A binder for this site on the twin-arginine translocation pathway signal protein from Oceanospirillaceae had to fit an uneven surface of strands and loops, where aromatic and aliphatic side chains lay among charges of both signs. All structures and binding effects described here came from computational prediction, not from experiment.

Target sequence: MEINRRRFCRLLGSAMLLPSLALAADYDSPSAEPMFASAARDSAGQFHLYLIGQQGEVLLDHPLPGRAHHTEAHPHLPLLACIARRPGNFIDLVDYRQQRLVKRITAGSGRHFFGHGIFSEDGRWLITTENEIESGQGRVVIRALETNYSIIADYPSYGTGPHELIQQPGSPILTVANGGILTHPDHGREKLNLDSMQPSLLRLNLHSGERLEQQQLPAHLHQLSIRHIDTNRQGSTVIALQDQAGKGHNRPLVAVHHPGQPIELLQAPQAVYLAMKGYCGSARFDHSGRFAAVSAPRGNLISFWDLHENRFISAIKSRDGCGLAATGNSAEFIISAGTGHCLRHNLKQGTTKRLPSTMATAWDNHLATLSF

Starting binder, 75 residues: MTEEENAFARRQFRAYLRRHGLELTPNDRDALPIRAGFLREVLERHPGLSDRQADRVGVDLNEAFRRVFAEARAQ

Folding the sequences together gives this model.
């Protein structure tokens, strides 16, 4: 079926457009303010998935069976995925228009989730990072929505402890953060391999599971765990690191990867890295894919970076700020915090505004924005 | 999955490909849609499977898929 652009716009209700007000502008276009979704803990200690409207109103309150970590929005359906990590063993799939649980997925026998997952860009696949407990090997597992989330592929992550993964926009390439840390349920949260850990950044083909590229930090930095990432359309990856080497190490904790190049640790004033306290909790590109934010919740710090110039821009204080998301505006971010506050920060304007809040809640470490 | 079970799964998958006029090529971008279509047919023949059982079918088929795609690349 062939649809020209002009006919398609008419079918989508072009009468609702205000053409004279839109002015034909070549711009990094501002869009409507996003709604956002995130897992949270309320003042009574109960866990929720919330969807928050543009005016701070609660559009969804879905009780969770435990703490969830990552929240992901389906690109086309009114569907949120909310992924736990140990001790939780669930993914809740929630229709936020009908406000109902569509499905609760558990990891297979001998497996657990790492609290991260995405929908593929075409919306057909749910993709998770998982641990094969007996071997300690990381997996990338693909479930098909059309078969009620049955597993259709199970690839190696080519490493241990895979956490966050991202599909490069417009591409079948998955970028996966292998944290390099081995744990086992029989040992609680004990880290079994710190002296020998080998974190890596993996790029693999979604369709085949073929390893396309795998990069490590320099050997003397092997204890910088690669956990949280984001990827832009050009295939560049911003990397938030967690230092496992212990006290007294003030290493760079923000890195970039460009396809086919070594990972580059980004330079910043020593005081900035000291303030991060060895722990970065989230990384996100802005709408343009040029700027990135990296959160350091233990240091109450959000840092901002220019990935075209590979340099530090600025930092702001945000008490227990961790969750990051882009808005529809260039150089702009939403920041959620475990204290319950949410901020909107714009780098070009140098402005920070507190978003409305109608409830006491402690936001988890990740959030998703939604567009209408 | 035993070698016999894997061989049976590969035969069933190849028959599915023939019925639908599908050809595998190296780096086939339709590999996941093709896997999903086959799995849907298998699960539709067995509507009483639990989610855990359906997942086991998908995991077991993963090795069969991998071998069929690998054979196509070798040719």
């Amino acid at each position: 079926m062939e649809i020209n652009r002009r006919r398609f716009c008419r079918l989508l209700g072009s009468a609702m457009l205000l053409p004279s007000l839109a002015l034909a502008a070549d711009y990094d276009s501002p869009s409507a303010e996003p709604m956002f979704a995130s897992a949270a803990r309320d003042s009574a200690g109960q866990f929720h998935l919330y969807l928050i409207g543009q005016q701070g109103e609660v559009l969804l309150d879905h009780p969770l069976p435990g703490r969830a970590h990552h929240t992901e929005a389906h690109p086309h359906l009114p569907l949120l995925a909310c992924i736990a990590r140990r001790p939780g063993n669930f993914i809740d799939l929630v229709d936020y228009r009908q406000q109902r649980l569509v499905k609760r997925i558990t990891a297979g026998s001998g497996r657990h989730f790492f609290g991260h997952g995405i929908f593929s860009e075409d919306g057909r696949w749910l993709i998770t990072t998982e641990n094969e407990i007996e071997s300690g090997q990381g997996r990338v597992v693909i479930r098909a929505l059309e078969t009620n989330y049955s597993i259709i592929a199970d690839y190696p992550s080519y490493g241990t402890g895979p956490h966050e993964l991202i599909q490069q926009p417009g591409s079948p390439i998955l970028t996966v953060a292998n944290g390099g840390i081995l744990t086992h349920p029989d040992h609680g949260r004990e880290k079994l391999n710190l002296d020998s850990m080998q974190p890596s950044l993996l790029r693999l083909n979604l369709h085949s599971g073929e390893r396309l590229e795998q990069q490590q930090l320099p050997a003397h930095l092997h204890q910088l765990s690669i956990r949280h990432i984001d990827t832009n359309r050009q295939g560049s990856t911003v990397i938030a690191l967690q230092d496992q080497a212990g006290k007294g190490h003030n290493r760079p904790l923000v890195a970039v990867h460009h396809p086919g190049q070594p990972i580059e640790l980004l330079q910043a004033p020593q005081a900035v890295y000291l303030a991060m306290k060895g722990y970065c909790g989230s990384a996100r590109f802005d709408h343009s894919g040029r700027f990135a934010a990296v959160s350091a919740p233990r240091g109450n710090l959000i840092s901002f970076w220019d990935l075209h110039e590979n340099r530090f821009i600025s930092a702001i204080k945000s008490r227990d700020g961790c969750g990051l998301a882009a808005t529809g505006n260039s150089a702009e971010f939403i920041i959620s915090a475990g204290t319950g506050h949410c901020l909107r920060h714009n780098l070009k304007q140098g402005t920070t505004k507190r978003l409305p809040s109608t409830m006491a809640t402690a936001w988890d470490n990740h959030l998703a924005t939604l567009s209408f | 999955m035993t070698e016999e079970e894997n061989a049976f799964a590969r035969r069933q998958f190849r028959a599915y490909l023939r019925r639908h006029g599908l050809e595998l090529t190296p780096n086939d971008r339709d590999a996941l849609p093709i896997r999903a279509g086959f799995l849907r047919e298998v699960l539709e023949r067995h509507p009483g499977l639990s989610d855990r059982q359906a997942d086991r079918v998908g995991v077991d088929l993963n090795e069969a898929f991998r071998r069929v795609f690998a054979e196509a690349r070798a040719q």

The binder met the target through its second and third helices. Each round edited the best design so far, called the reference.

## Round 1: position 33

Changing proline 33 to leucine brought a predicted gain in binding, and the variant became the reference. Both residues, in helix 2, rested against target Arg124 and Trp125, so leucine may simply have suited the helix better. Binder Arg29 gained a salt bridge to target Asp122, although it also approached the like charge of Arg124.

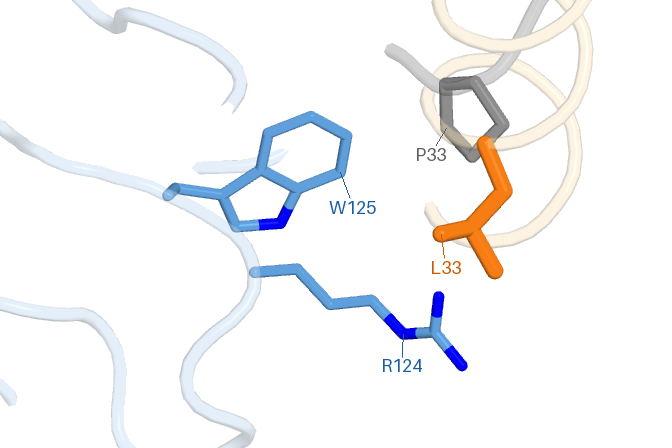
Proline 33 to leucine beside target Arg124 and Trp125, with the old side chain gray, the new one orange and target residues blue. Here and below, any dashes link polar atoms that lie close in one sampled model; the description keeps to bonds found in a majority of the models.

## Round 2: positions 32, 45, 54 and 59

With leucine 32 to phenylalanine, arginine 45 to lysine, alanine 54 to arginine and valine 59 to leucine, predicted affinity rose, and all four edits were kept. Phe32 retained target Trp125, Ile152 and His207 and added Ile142 and Ala153, plausibly filling this largely hydrophobic patch better. In helix 3, Arg54 hydrogen-bonded to the target's Thr147 backbone, and Leu59 lay against Ile151 and Asp154, where valine had only grazed Ile151. Position 45 stayed out of steady contact. No single edit could be credited.

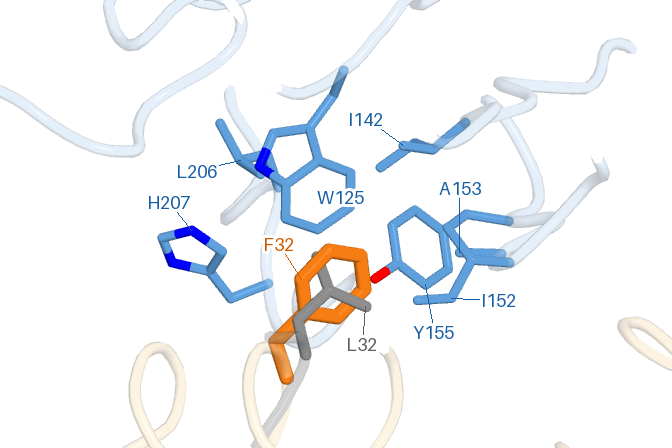
Leucine 32 to phenylalanine among target residues including Trp125, Ile142, Ile152 and His207.

## Round 3: position 39

Leucine 39 to phenylalanine was predicted to be detrimental and was discarded. The ring extended this helix 2 contact from target Ile152 to Ser150 and Ile151, but the binder shifted. Its Phe32 left target Ala153, and its Arg35 lost a hydrogen bond to the Ile152 backbone. The extra bulk apparently cost contacts nearby.

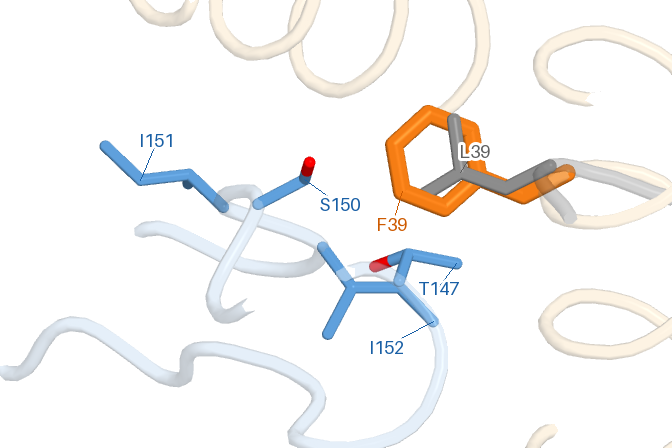
Leucine 39 to phenylalanine near target Ser150, Ile151 and Ile152.

## Round 4: position 55

The variant with aspartate 55 to isoleucine was computed to bind far worse than the reference. Isoleucine still touched target Ile151 but lost aspartate's hydrogen bond to that residue's backbone. Helix 3 had probably lost an anchor: the binder moved, separating its Leu59 from target Ile151 and its Phe32 from Ala153.

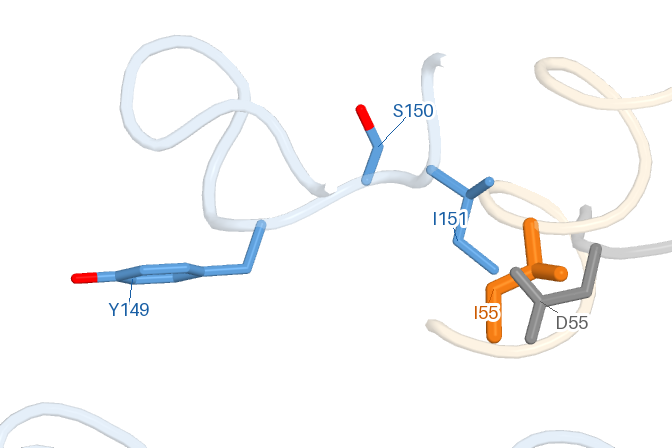
Aspartate 55 to isoleucine beside target Tyr149, Ser150 and Ile151.

## Round 5: position 62

Asparagine 62 to histidine left predicted binding about the same and was not adopted. Asparagine, in helix 3, had hydrogen-bonded to the target backbone at Ile152. Histidine bonded to it at Asp154 instead and touched Ala153 and Tyr155, seemingly an even exchange.

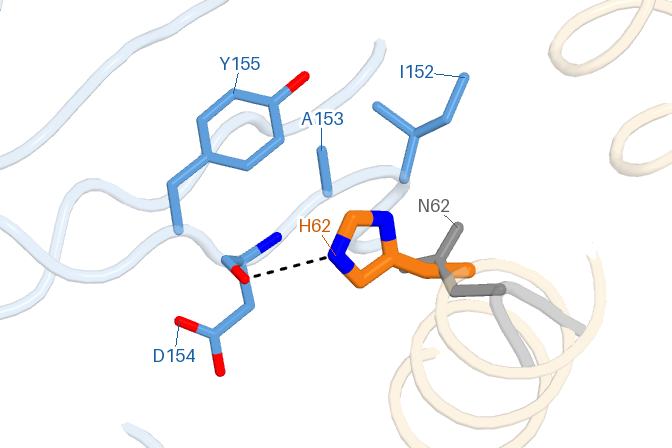
Asparagine 62 to histidine along target Ile152 to Tyr155.

## Round 6: positions 55, 58, 60 and 62

Combining aspartate 55 to phenylalanine, glycine 58 to methionine, aspartate 60 to tyrosine and asparagine 62 to phenylalanine gave a large predicted loss. No reliable bound arrangement emerged. The edits removed two hydrogen-bonding side chains from helix 3 and added bulk where Gly58 had skimmed target Ile151, either of which could have contributed. Asp60 had made no steady contact.

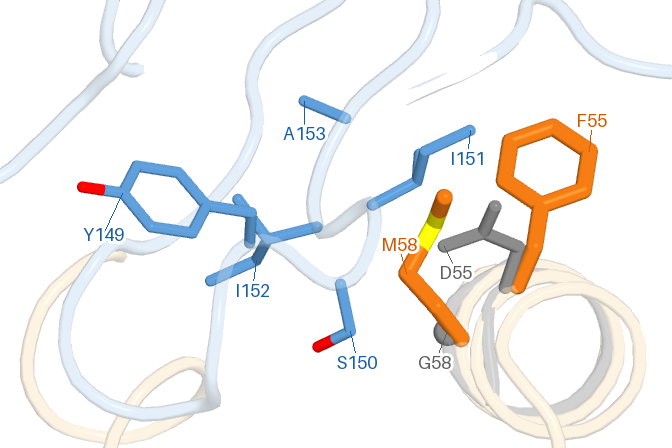
Aspartate 55 to phenylalanine and glycine 58 to methionine, laid onto the reference pose near target Tyr149 to Ala153.

## Round 7: positions 29, 32, 54 and 58

When the binder carried arginine 29 to phenylalanine, phenylalanine 32 to methionine, arginine 54 to histidine and glycine 58 to glutamine, expected affinity fell sharply. The binder could not be placed with confidence. Its ring against target Trp125 and its arginines at His207 and Thr147 had been replaced together, so the cause remained unresolved.

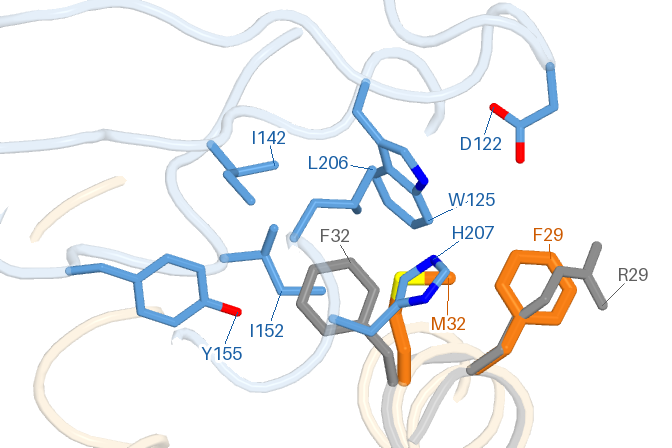
Phenylalanine 32 to methionine and arginine 29 to phenylalanine, laid onto the reference pose near target Asp122, Trp125, Ile152 and His207.

## Round 8: position 29

Arginine 29 to leucine was likely to weaken binding and was dropped. Leucine kept the helix 2 contact with target His207 and removed the positive charge near Arg124, yet binder Phe32 lost Ala153. A hydrophobic side chain may have been ill suited to this charged part of the site.

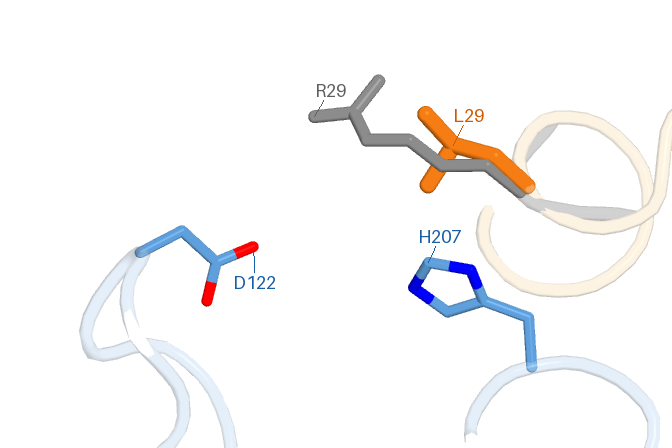
Arginine 29 to leucine near target Asp122 and His207.

## Round 9: position 39

For leucine 39 to tyrosine, modelled binding was worse than that of the reference. Tyrosine touched only target Ile152, as leucine had, and binder Phe32 again lost Ala153. Both aromatic replacements at 39 thus appeared to unsettle the neighbouring packing.

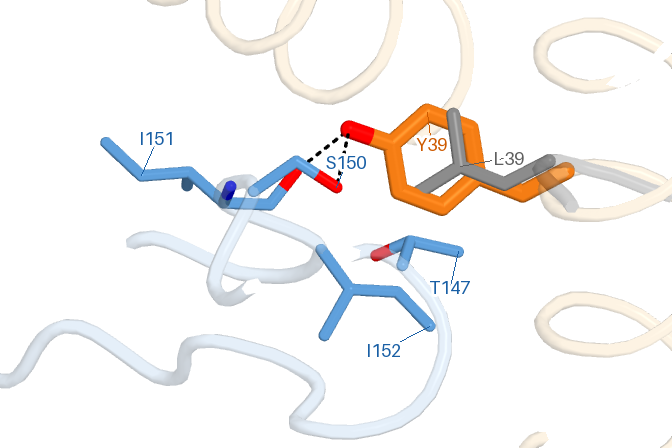
Leucine 39 to tyrosine near target Thr147, Ser150, Ile151 and Ile152.

## Round 10: positions 35, 40, 54 and 55

In the variant with arginine 35 to glutamate, arginine 40 to alanine, arginine 54 to tyrosine and aspartate 55 to asparagine, predicted binding was greatly diminished. No dependable complex was obtained. The original residues had supplied hydrogen bonds to the target backbone at Ile152, Thr147 and Ile151, along with packing on Thr147. Their individual importance could not be separated.

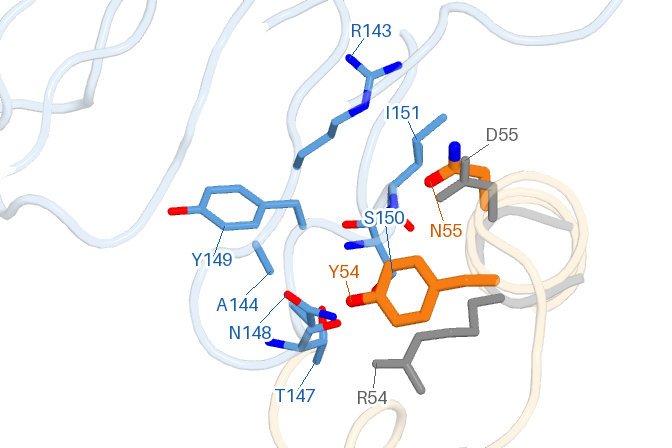
Aspartate 55 to asparagine and arginine 54 to tyrosine, laid onto the reference pose near target Thr147 to Ile151.

## Round 11: position 55

Aspartate 55 to threonine produced a large loss in computed binding. Like isoleucine, threonine touched target Ile151 without bonding to its backbone, and binder Leu59 lost Ile151. A new hydrogen bond from binder Arg54 to target Ser150 did not compensate. Polarity alone seemed insufficient, which pointed to the reach and charge of the carboxylate.

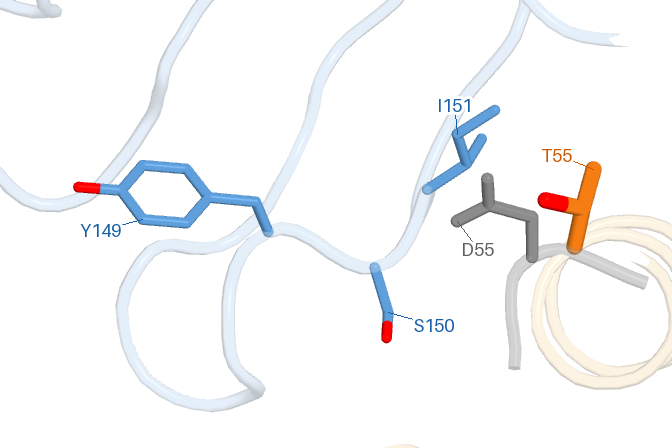
Aspartate 55 to threonine beside target Tyr149, Ser150 and Ile151.

## Round 12: position 29

With arginine 29 to glutamate, affinity was expected to hold roughly steady, and the reference stood. Contact with target His207 persisted, while an unfavourable charge neighbour, Arg124, was traded for another, Asp122. Given the leucine result, polarity may have mattered more here than the sign of the charge.

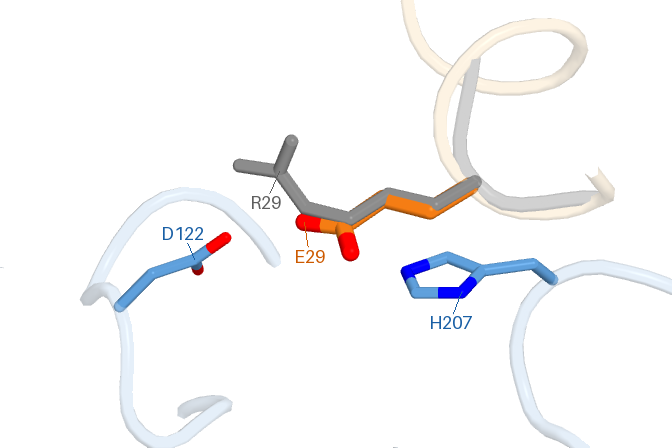
Arginine 29 to glutamate near target Asp122 and His207.

## Round 13: position 35

Arginine 35 to phenylalanine was predicted to be beneficial and gave the new reference. This helix 2 position exchanged a hydrogen bond to the target's Ile152 backbone for packing against that residue, a reasonable partner for a nonpolar ring. The binder shifted, its Arg66 bonding to the target's Ser208 backbone and its Phe32 leaving Ile142, so the gain may have been partly indirect.

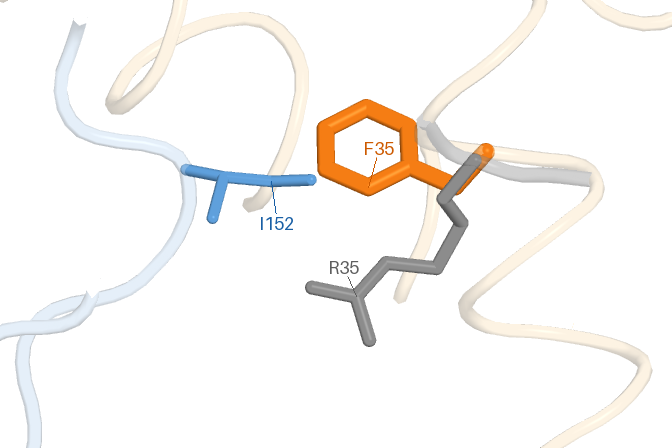
Arginine 35 to phenylalanine beside target Ile152, with the old binder laid onto the new pose.

## Round 14: positions 9, 33, 45 and 46

The combination of alanine 9 to lysine, leucine 33 to isoleucine, lysine 45 to leucine and histidine 46 to arginine was modelled to bind about as well as the reference and was not kept. Ile33 retained target Arg124 but lost Trp125, and the other three positions made no steady contact. Changes elsewhere may have balanced: binder Phe32 regained target Ile142, for example, while binder Arg40 left Thr147.

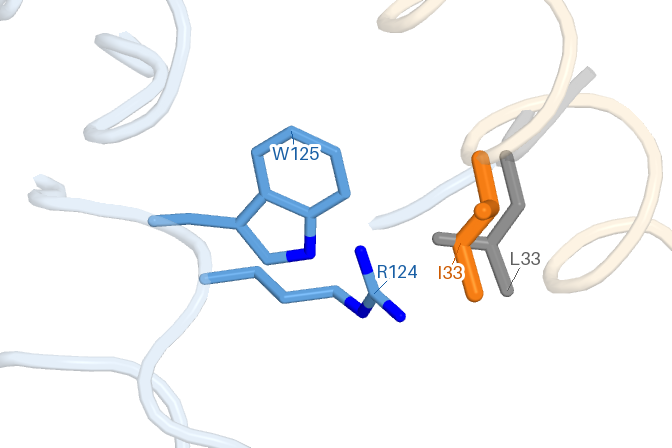
Leucine 33 to isoleucine beside target Arg124 and Trp125.

## Round 15: position 29

Arginine 29 to glutamate, now on the Phe35 reference, largely preserved predicted binding and was not adopted. Arginine had formed a salt bridge with target Asp122 while lying near Arg124. Glutamate faced Asp122 as a like charge but kept His207. The binder shifted, and new contacts from its Arg52 to target Ala107 and Gly108 may have offset the lost bridge.

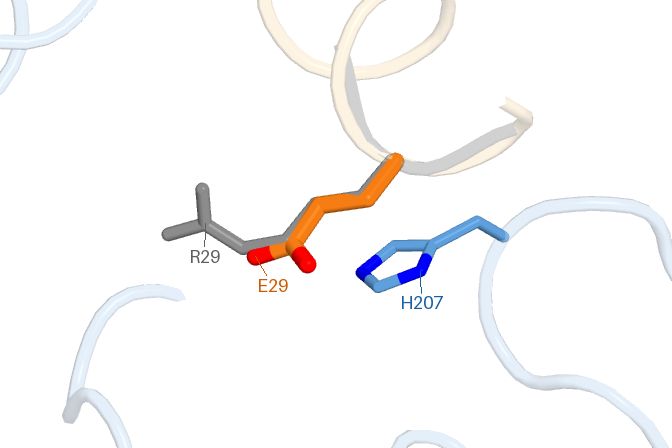
Arginine 29 to glutamate beside target His207, with the old binder laid onto the new pose.

## The final design and the target's preferences

The best design came from round 13 and carried Phe32, Leu33, Phe35, Lys45, Arg54 and Leu59. It was predicted, with a confident interface, to bind far better than the starting binder.

Final binder: MTEEENAFARRQFRAYLRRHGLELTPNDRDAFLIFAGFLREVLEKHPGLSDRQRDRVGLDLNEAFRRVFAEARAQ

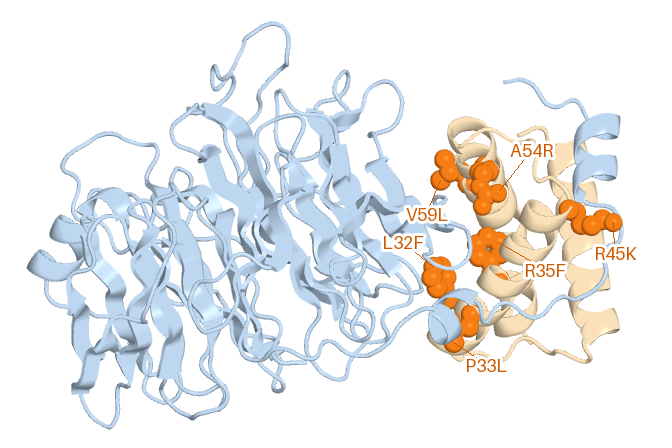
The whole final complex, with the target pale blue, the binder pale orange and side chains that differ from the start as orange spheres.

The predictions favoured a hydrophobic face on helix 2 against target Trp125 and Ile152, with leucine at 33, phenylalanine at 35 and leucine rather than an aromatic ring at 39. Phe32 sat centrally in this face, although its benefit, like those of Arg54 and Leu59, was never isolated.

On helix 3, they favoured hydrogen bonds to the target backbone, above all from Asp55 to Ile151. Binder Arg54 bonded to target Thr147, position 62 accepted asparagine or histidine, and binder Asp51 kept its salt bridge to target Lys103. Position 29 tolerated either charge but fared worse with leucine. The edits most clearly disfavoured were replacements of Asp55 and wholesale changes to the polar contacts of helix 3.